The target is a 3D domain-containing protein from Bacillota. Its binding site spans strands and loops, mixing aromatic and other nonpolar side chains with charged groups and exposed backbone.

Target sequence: MGTFKITYYWPGEDQYGHATSTGAYATEGTTIAVDPTVIPYGTEVVIDGHTYVAQDCGGAVKGNVIDIFVESPHMDAYFAEVYMKEE

Starting nanobody: QVQLVESGGGSVQAGGSLRLSCAASGSSFIINQMGWYRQAPGKQRELVAAINTRGGAGYADFVKGRFTISRDNAKNTVYLQMNSLKPEDTAVYYCKAVGIYIVNLDELDEYWGQGTQVTVSS

Co-folded model of the target and the binder:
Amino acid sequence: MGTFKITYYWPGEDQYGHATSTGAYATEGTTIAVDPTVIPYGTEVVIDGHTYVAQDCGGAVKGNVIDIFVESPHMDAYFAEVYMKEE
Amino acid sequence: QVQLVESGGGSVQAGGSLRLSCAASGSSFIINQMGWYRQAPGKQRELVAAINTRGGAGYADFVKGRFTISRDNAKNTVYLQMNSLKPEDTAVYYCKAVGIYIVNLDELDEYWGQGTQVTVSS
Repeated sequence: MGTFKITYYWPGEDQYGHATSTGAYATEGTTIAVDPTVIPYGTEVVIDGHTYVAQDCGGAVKGNVIDIFVESPHMDAYFAEVYMKEE
Repeated sequence: QVQLVESGGGSVQAGGSLRLSCAASGSSFIINQMGWYRQAPGKQRELVAAINTRGGAGYADFVKGRFTISRDNAKNTVYLQMNSLKPEDTAVYYCKAVGIYIVNLDELDEYWGQGTQVTVSS
């Protein structure tokens, strides 16, 4: 699917910090925020050998940007090749 | 190119409070994350607190509810309210921002401030 800029996001202290735009519960190791015009919701993608699901969006997540959900703050950014999961 | 300007550092007695501010300015782009790191002499720089554009705040374990991070997205400014300060909190505090250029993916948009000294006396 091409090269994407990878960033991270995390929940706040309230109960709604796991809420996503699709209604899914954000889960570390699974949930990513995407630009849905680039990666449709529900799409499974592989980043660095790990499979994620497009379940969320964000105002800063546009174009070839993916925000990986994590439980603890992680302020690194990097480029990675993103693959659609086969099947 | 983003410039980060920290303010609010200084000296305070143990038990006191300080409020740090970090304003980001620069070209048109979207800042995704802002946060604070600190570095004491002889130690590695460590994350203190971070906040994303959705208002999600996270803290290092040593903070234990003493610090509160907040953000004014309209001003691209992050604040760190530091309460119940201890001598162990003495360090240079650095602001960090991670931005996203919507039309330019060739660069990692990580920016650091110059740092502001916080000194907590016994």

All structures and binding outcomes here are computed rather than measured. Numbering runs sequentially along each chain, without an antibody scheme, and residues belong to the binder unless identified as the target's.

At the start, Gln33, Ala50 and Asn52 gather around target Trp10, while Lys96 and Val98 rest against target Met75. In CDR3, Asp109 forms a salt bridge with target Lys5, and Glu110 sits near the like charge of target Asp76. Each design is built from the best so far, called the parent.

## Design 1

With isoleucine in place of Thr53, alanine in place of Gly58 and glycine in place of Glu107, is binding worse than the parent's?

Prediction: Yes, it is worse. In the parent, the two CDR2 residues only graze the target, while Glu107 in CDR3 hydrogen-bonds through its backbone to target Lys5. The design has no reliable bound structure, leaving the cause open.

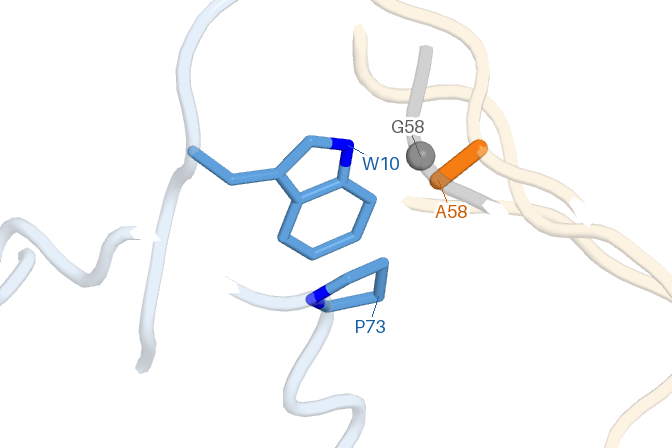
Alanine in place of Gly58 near target Trp10 and Pro73, with the old residue gray, the new one orange and target residues blue. Only one of the repeated predictions is pictured each time, with dashes for its possible hydrogen bonds; the text counts only contacts that most of the models share.

## Design 2

Are serine in place of Gly35, glutamine in place of Ala50 and phenylalanine in place of Ala57 an improvement or a regression?

Prediction: A regression. The parent's Ala50, in CDR2, nestles against target Trp10 and Met75, with Gly35 and Ala57 making light contact nearby. All three mutations add bulk, so crowding is plausible, but the design cannot be placed confidently.

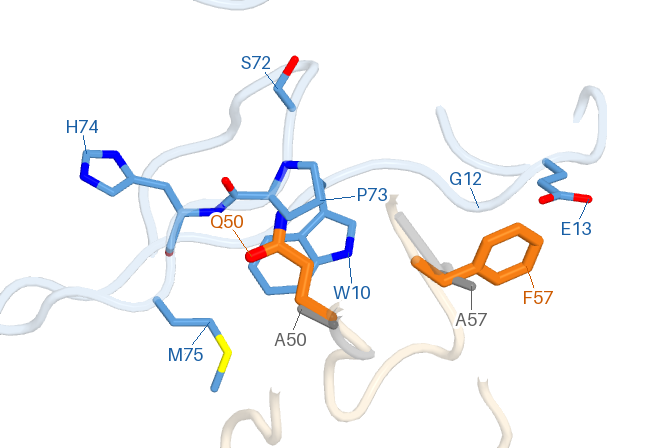
Glutamine in place of Ala50 and phenylalanine in place of Ala57, overlaid on the parent's pose near target Trp10, Glu13 and Met75.

## Design 3

Should we expect isoleucine in place of Thr53, tryptophan in place of Val98, methionine in place of Ile100 and asparagine in place of Leu105 to keep, gain or lose binding?

Prediction: Likely to lose it. In the parent's CDR3, Val98 meets target Met75, Ile100 meets target Ala60 and Val65, and Leu105 meets target Asn64. Reshaping these contacts together may spoil the fit, though the new arrangement is uncertain.

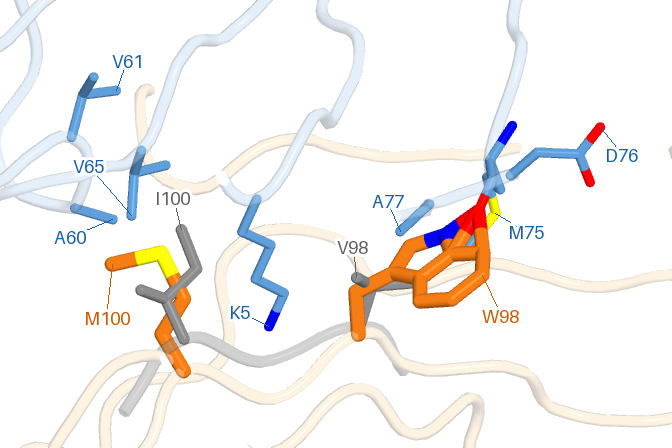
Tryptophan in place of Val98 and methionine in place of Ile100, near target Ala60, Val65 and Met75.

## Design 4

Which binds more strongly, the parent or a design with aspartate in place of Gln33 and arginine in place of Gly56?

Prediction: Neither; they look equivalent. Arg56 in CDR2 adds a salt bridge to target Asp14 and a hydrogen bond to the backbone of target Pro11. However, Asp33 in CDR1 gives up glutamine's bond to the backbone of target Tyr8, and Glu107 loses its bond to target Lys5. The parent stays.

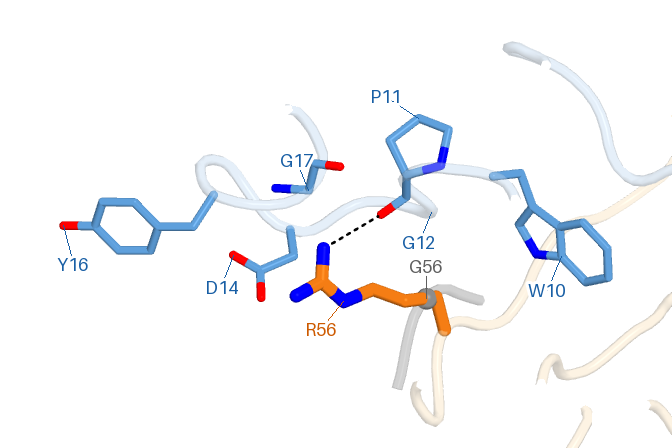
Arginine in place of Gly56, near target Trp10, Pro11 and Asp14.

## Design 5

Is binding enhanced by glycine in place of Ala57 and valine in place of Leu105?

Prediction: No, it is essentially unaltered. Position 57 skims the target's Trp10 loop either way. The shorter Val105 leaves target Asn64, suggesting that this contact is dispensable. Neither mutation is kept.

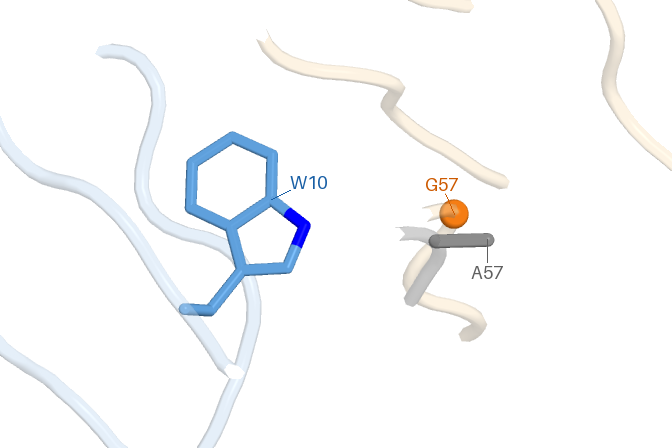
Glycine in place of Ala57, near target Trp10.

## Design 6

Is binding worse with alanine in place of Gly58, glutamine in place of Lys96 and isoleucine in place of Tyr101?

Prediction: Yes, it is worse. Of the three, only Lys96 is closely engaged in the parent, hydrogen-bonding to the backbone of target Met75 and pairing with target Asp76. Neutral glutamine cannot form that salt bridge, but without a dependable structure or a separate test, it cannot take the blame alone.

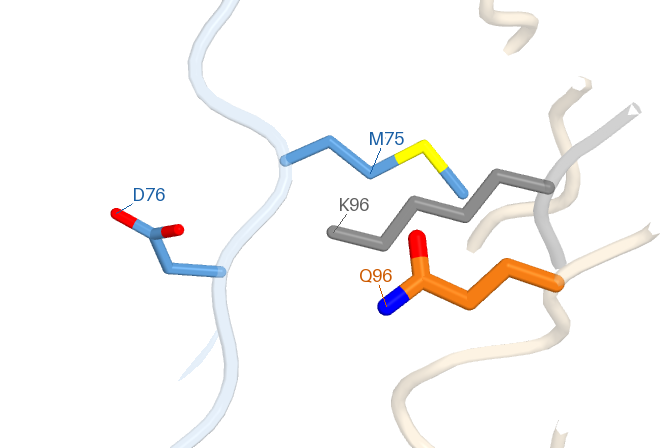
Glutamine in place of Lys96, near target Met75 and Asp76.

## Design 7

On its own, is arginine in place of Gly56 an improvement or a regression?

Prediction: Neither; it performs on par. Arginine lies against target Pro11 and pairs with target Asp14, while Asn52 loses its hydrogen bond to the backbone of target Trp10. Gain and loss may cancel, and the parent stays.

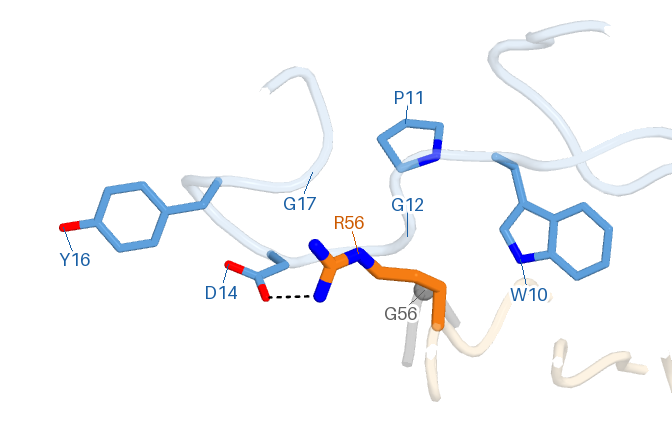
Arginine in place of Gly56, beside target Trp10, Pro11 and Asp14.

## Design 8

Do we expect to keep, gain or lose binding with threonine in place of Ile31, arginine in place of Gly56, valine in place of Ile100 and glycine in place of Asp109?

Prediction: Likely to gain a great deal, and this becomes the parent. Arg56 again pairs with target Asp14, Val100 lies against target Thr7 and Ala60, and position 31 still has no steady partner. Gly109 surrenders the salt bridge to target Lys5, which now bonds to the backbone of Gly99 instead of Glu107. Glu110 also escapes the like charge of target Asp76.

Since Arg56 alone is neutral, the gain appears to need at least one companion mutation, perhaps to let CDR3 resettle.

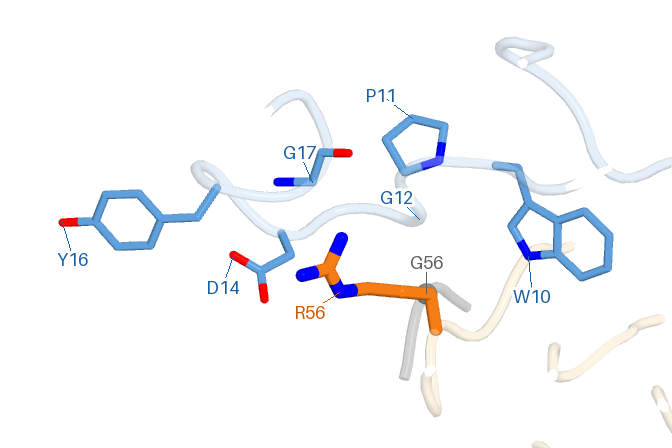
Arginine in place of Gly56, with target Trp10, Pro11 and Asp14.

## Design 9

Which binds more strongly, the parent or a design with lysine in place of Arg54, proline in place of Val98 and aspartate in place of Glu107?

Prediction: The parent, by far. Its Arg54, in CDR2, rests on target Tyr9, bridges target Asp56 and Asp67, and bonds to the backbone of target Cys57. Lysine keeps the charge but may not span that network, and proline may distort CDR3 beside target Met75. No trustworthy complex emerges to settle the matter.

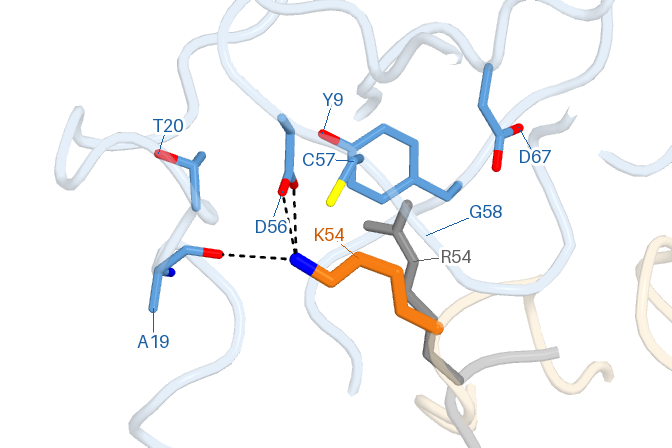
Lysine in place of Arg54, near target Tyr9, Asp56, Cys57 and Asp67.

## Design 10

Does phenylalanine in place of Gly58 enhance binding?

Prediction: No, binding is diminished. Where glycine makes little contact, the ring presses against target Ser72 and Pro73. Elsewhere, Lys96 regains its salt bridge to target Asp76, but Glu110 approaches that same acid and loses its packing against target Ala77. Added bulk in CDR2 may shift the wider interface unfavorably.

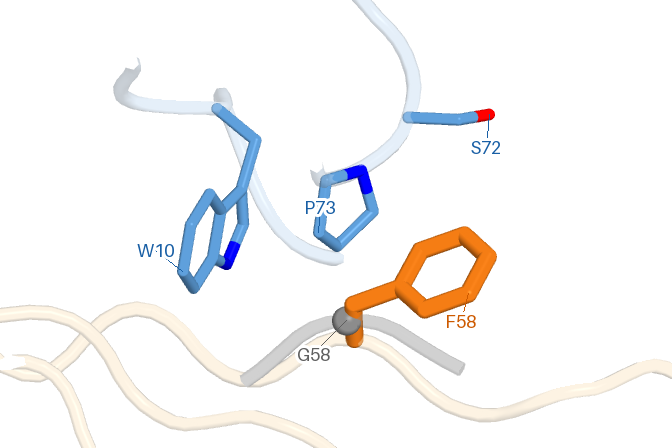
Phenylalanine in place of Gly58, near target Trp10, Ser72 and Pro73.

## Design 11

With alanine in place of Gly99 and serine in place of Tyr101, is binding worse than the parent's?

Prediction: No, it is better, and both mutations carry forward. Ala99 keeps the backbone hydrogen bond to target Lys5, and Ser101 adds another while giving up tyrosine's contact with target Lys62. The pair may align the CDR3 backbone better along this target strand.

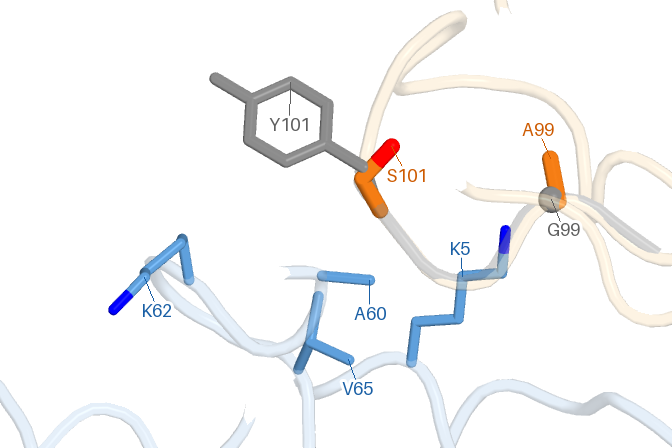
Serine in place of Tyr101 and alanine in place of Gly99, near target Lys5 and Lys62.

## Design 12

Are tryptophan in place of Ala50 and tryptophan in place of Tyr59 an improvement or a regression?

Prediction: A large regression. In the parent, Tyr59 only brushes target Glu13 and Pro73, whereas Ala50 fits against target Trp10 and Met75. The design finds no convincing placement. As with design 2, position 50 may lack room, though it never changes alone.

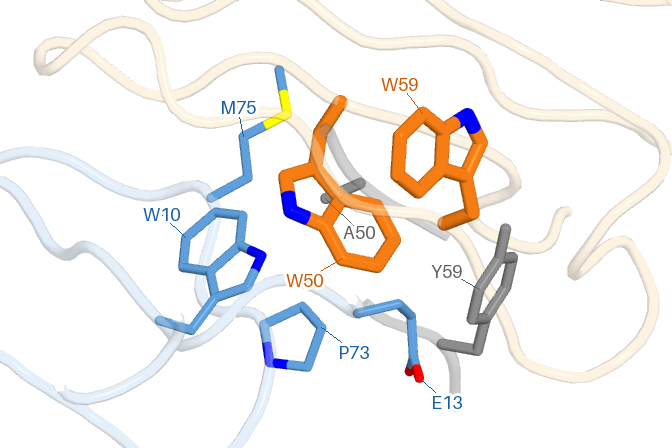
Tryptophans in place of Ala50 and Tyr59, near target Trp10, Glu13, Pro73 and Met75.

## Design 13

Is aspartate in place of Gln33 expected to keep, gain or lose binding?

Prediction: Likely to gain, making this the parent. Glutamine bonds to the backbone of target Tyr8 and leans on target Trp10, while the shorter aspartate hardly reaches either. Glu110 also returns near target Asp76. These contacts do not explain the gain. Design 4 includes this mutation without benefit, so its value may depend on the surrounding sequence.

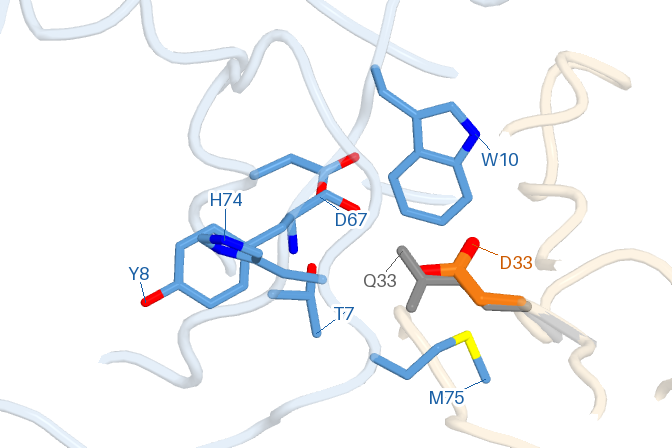
Aspartate in place of Gln33, near target Tyr8, Trp10 and Met75.

## Design 14

Which is stronger, the parent or a design with threonine in place of Ala99, asparagine in place of Ser101, aspartate in place of Asn104 and glutamine in place of Glu110?

Prediction: Neither; they look equivalent. Gln110 removes the like charge near target Asp76 while still holding target Ala77. Thr99 keeps its backbone bond to target Lys5, but Asn101 loses its own, possibly offsetting that relief. Asp104 has no lasting contact, and the parent stays.

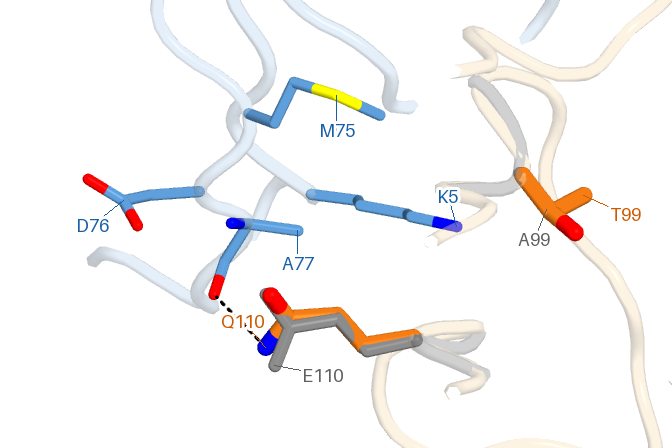
Glutamine in place of Glu110 and threonine in place of Ala99, near target Lys5, Asp76 and Ala77.

## Design 15

Is binding enhanced by proline in place of Ser101, threonine in place of Leu108 and alanine in place of Glu110?

Prediction: Yes, it is enhanced, and this becomes the parent. Pro101 and Thr108 preserve their backbone bonds to target Lys5, although threonine sheds leucine's packing against target Tyr78 and Phe79. Ala110 lets go of target Ala77 and removes the charge beside target Asp76, while Tyr59 settles against target Glu13. Less repulsion and a stiffer loop may together outweigh the lost contacts.

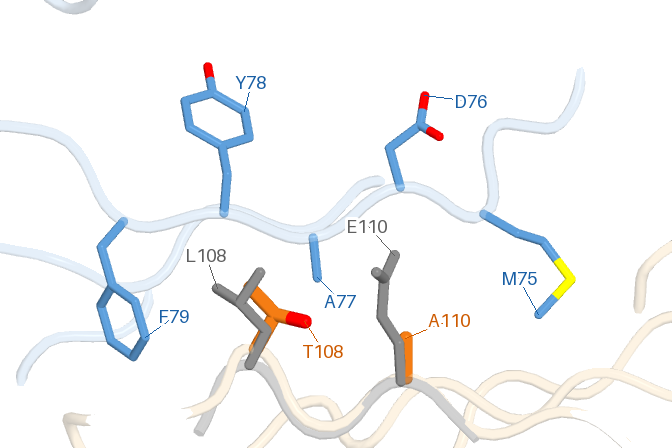
Threonine in place of Leu108 and alanine in place of Glu110, near target Asp76, Ala77, Tyr78 and Phe79.

## Design 16

Is binding worse with glutamine in place of Asp33, serine in place of Arg56, alanine in place of Pro101 and leucine in place of Thr108?

Prediction: Yes, far worse. Gln33 and Leu108 recover earlier contacts, and Ala101 keeps the backbone bond. Ser56 bonds to the backbone of target Gly12 but forfeits arginine's packing and its salt bridge to target Asp14. Arginine may matter more here than in design 7, though undoing the favorable Asp33 could also contribute.

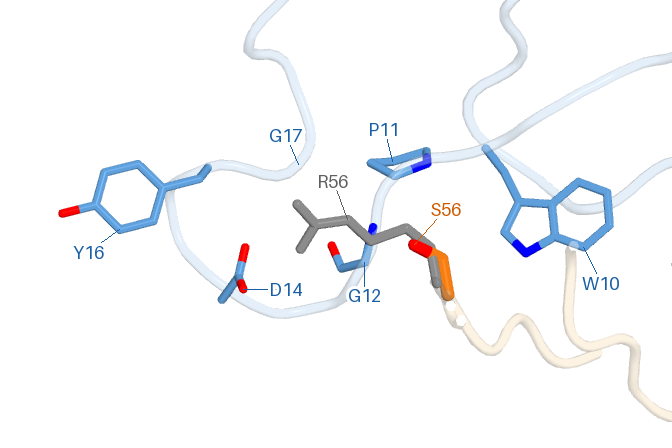
Serine in place of Arg56, near target Pro11, Gly12 and Asp14.

## Design 17

Are arginine in place of Gly35, valine in place of Gly58 and asparagine in place of Gly109 an improvement or a regression?

Prediction: A severe regression. In the parent, Gly35 just reaches target Met75, Gly58 skirts target Trp10 and Pro73, and Gly109 grazes target Lys5. These glycines may provide clearance or backbone freedom, but the design's bound geometry is too uncertain to tell.

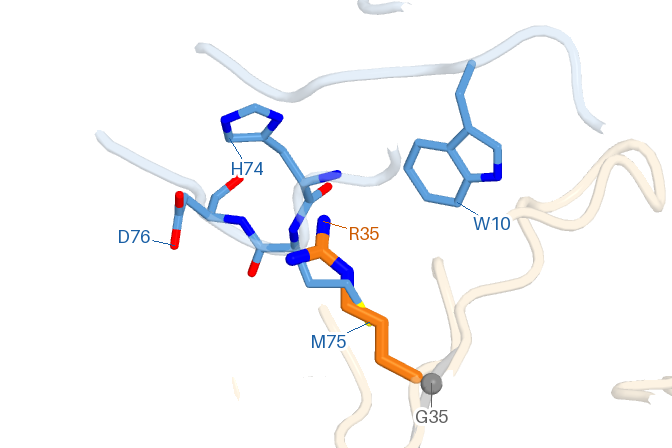
Arginine in place of Gly35, overlaid on the parent's pose near target Trp10, Met75 and Asp76.

## Design 18

Should asparagine in place of Asp33 and tyrosine in place of Ile51 keep, gain or lose binding?

Prediction: Likely to lose a great deal. Asn33 no longer rests on target Trp10, and position 51 remains marginal to the interface. Arg54 loses its salt bridge to target Asp67, and Arg56 its backbone bond to target Trp10. New contacts, including a hydrogen bond from Thr53 to target Asp67, apparently fail to compensate. Either mutation may have shifted CDR2.

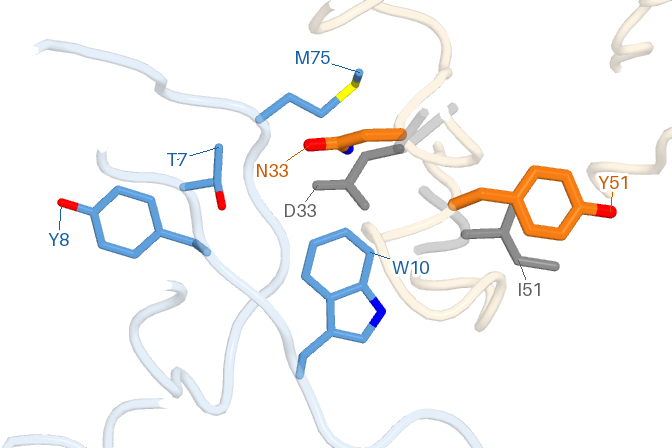
Asparagine in place of Asp33 and tyrosine in place of Ile51, near target Trp10 and Met75.

## What this target wants

Design 15 is the best overall and is predicted to bind far better than the start. It carries Thr31, Asp33, Arg56, Ala99, Val100, Pro101, Thr108, Gly109 and Ala110.

Final sequence: QVQLVESGGGSVQAGGSLRLSCAASGSSFITNDMGWYRQAPGKQRELVAAINTRGRAGYADFVKGRFTISRDNAKNTVYLQMNSLKPEDTAVYYCKAVAVPIVNLDETGAYWGQGTQVTVSS

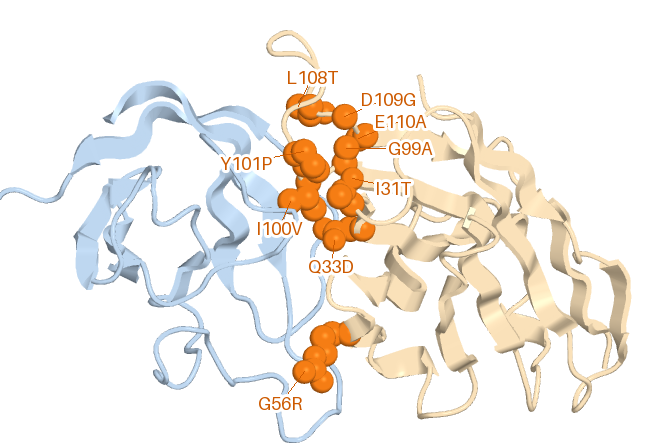
The whole final complex, with the target pale blue, the binder pale orange and side chains that differ from the start as orange spheres.

The predictions favor compact nonpolar side chains around target Trp10 and Met75, supplied by Ala50 and Val98, with Asn52 and Lys96 hydrogen-bonding to the target backbone there. They favor long, positive side chains in CDR2, where Arg54 pairs with target Asp67 and Arg56 with target Asp14, although Arg56 alone brings no gain. Aspartate is preferred at position 33 in the later parents, for reasons the contacts leave unclear.

In CDR3, the favored arrangement holds target Lys5 through the backbone at positions 99, 101 and 108, with modest side chains there and a small neutral residue at 110.

The predictions argue against enlarging Gly58 and, less certainly because the mutations come in groups, against adding bulk at Gly35 or Ala50 or replacing Arg54, Lys96 or Val98. Overall, they favor a close backbone fit and compatible charges over simply adding side-chain contact.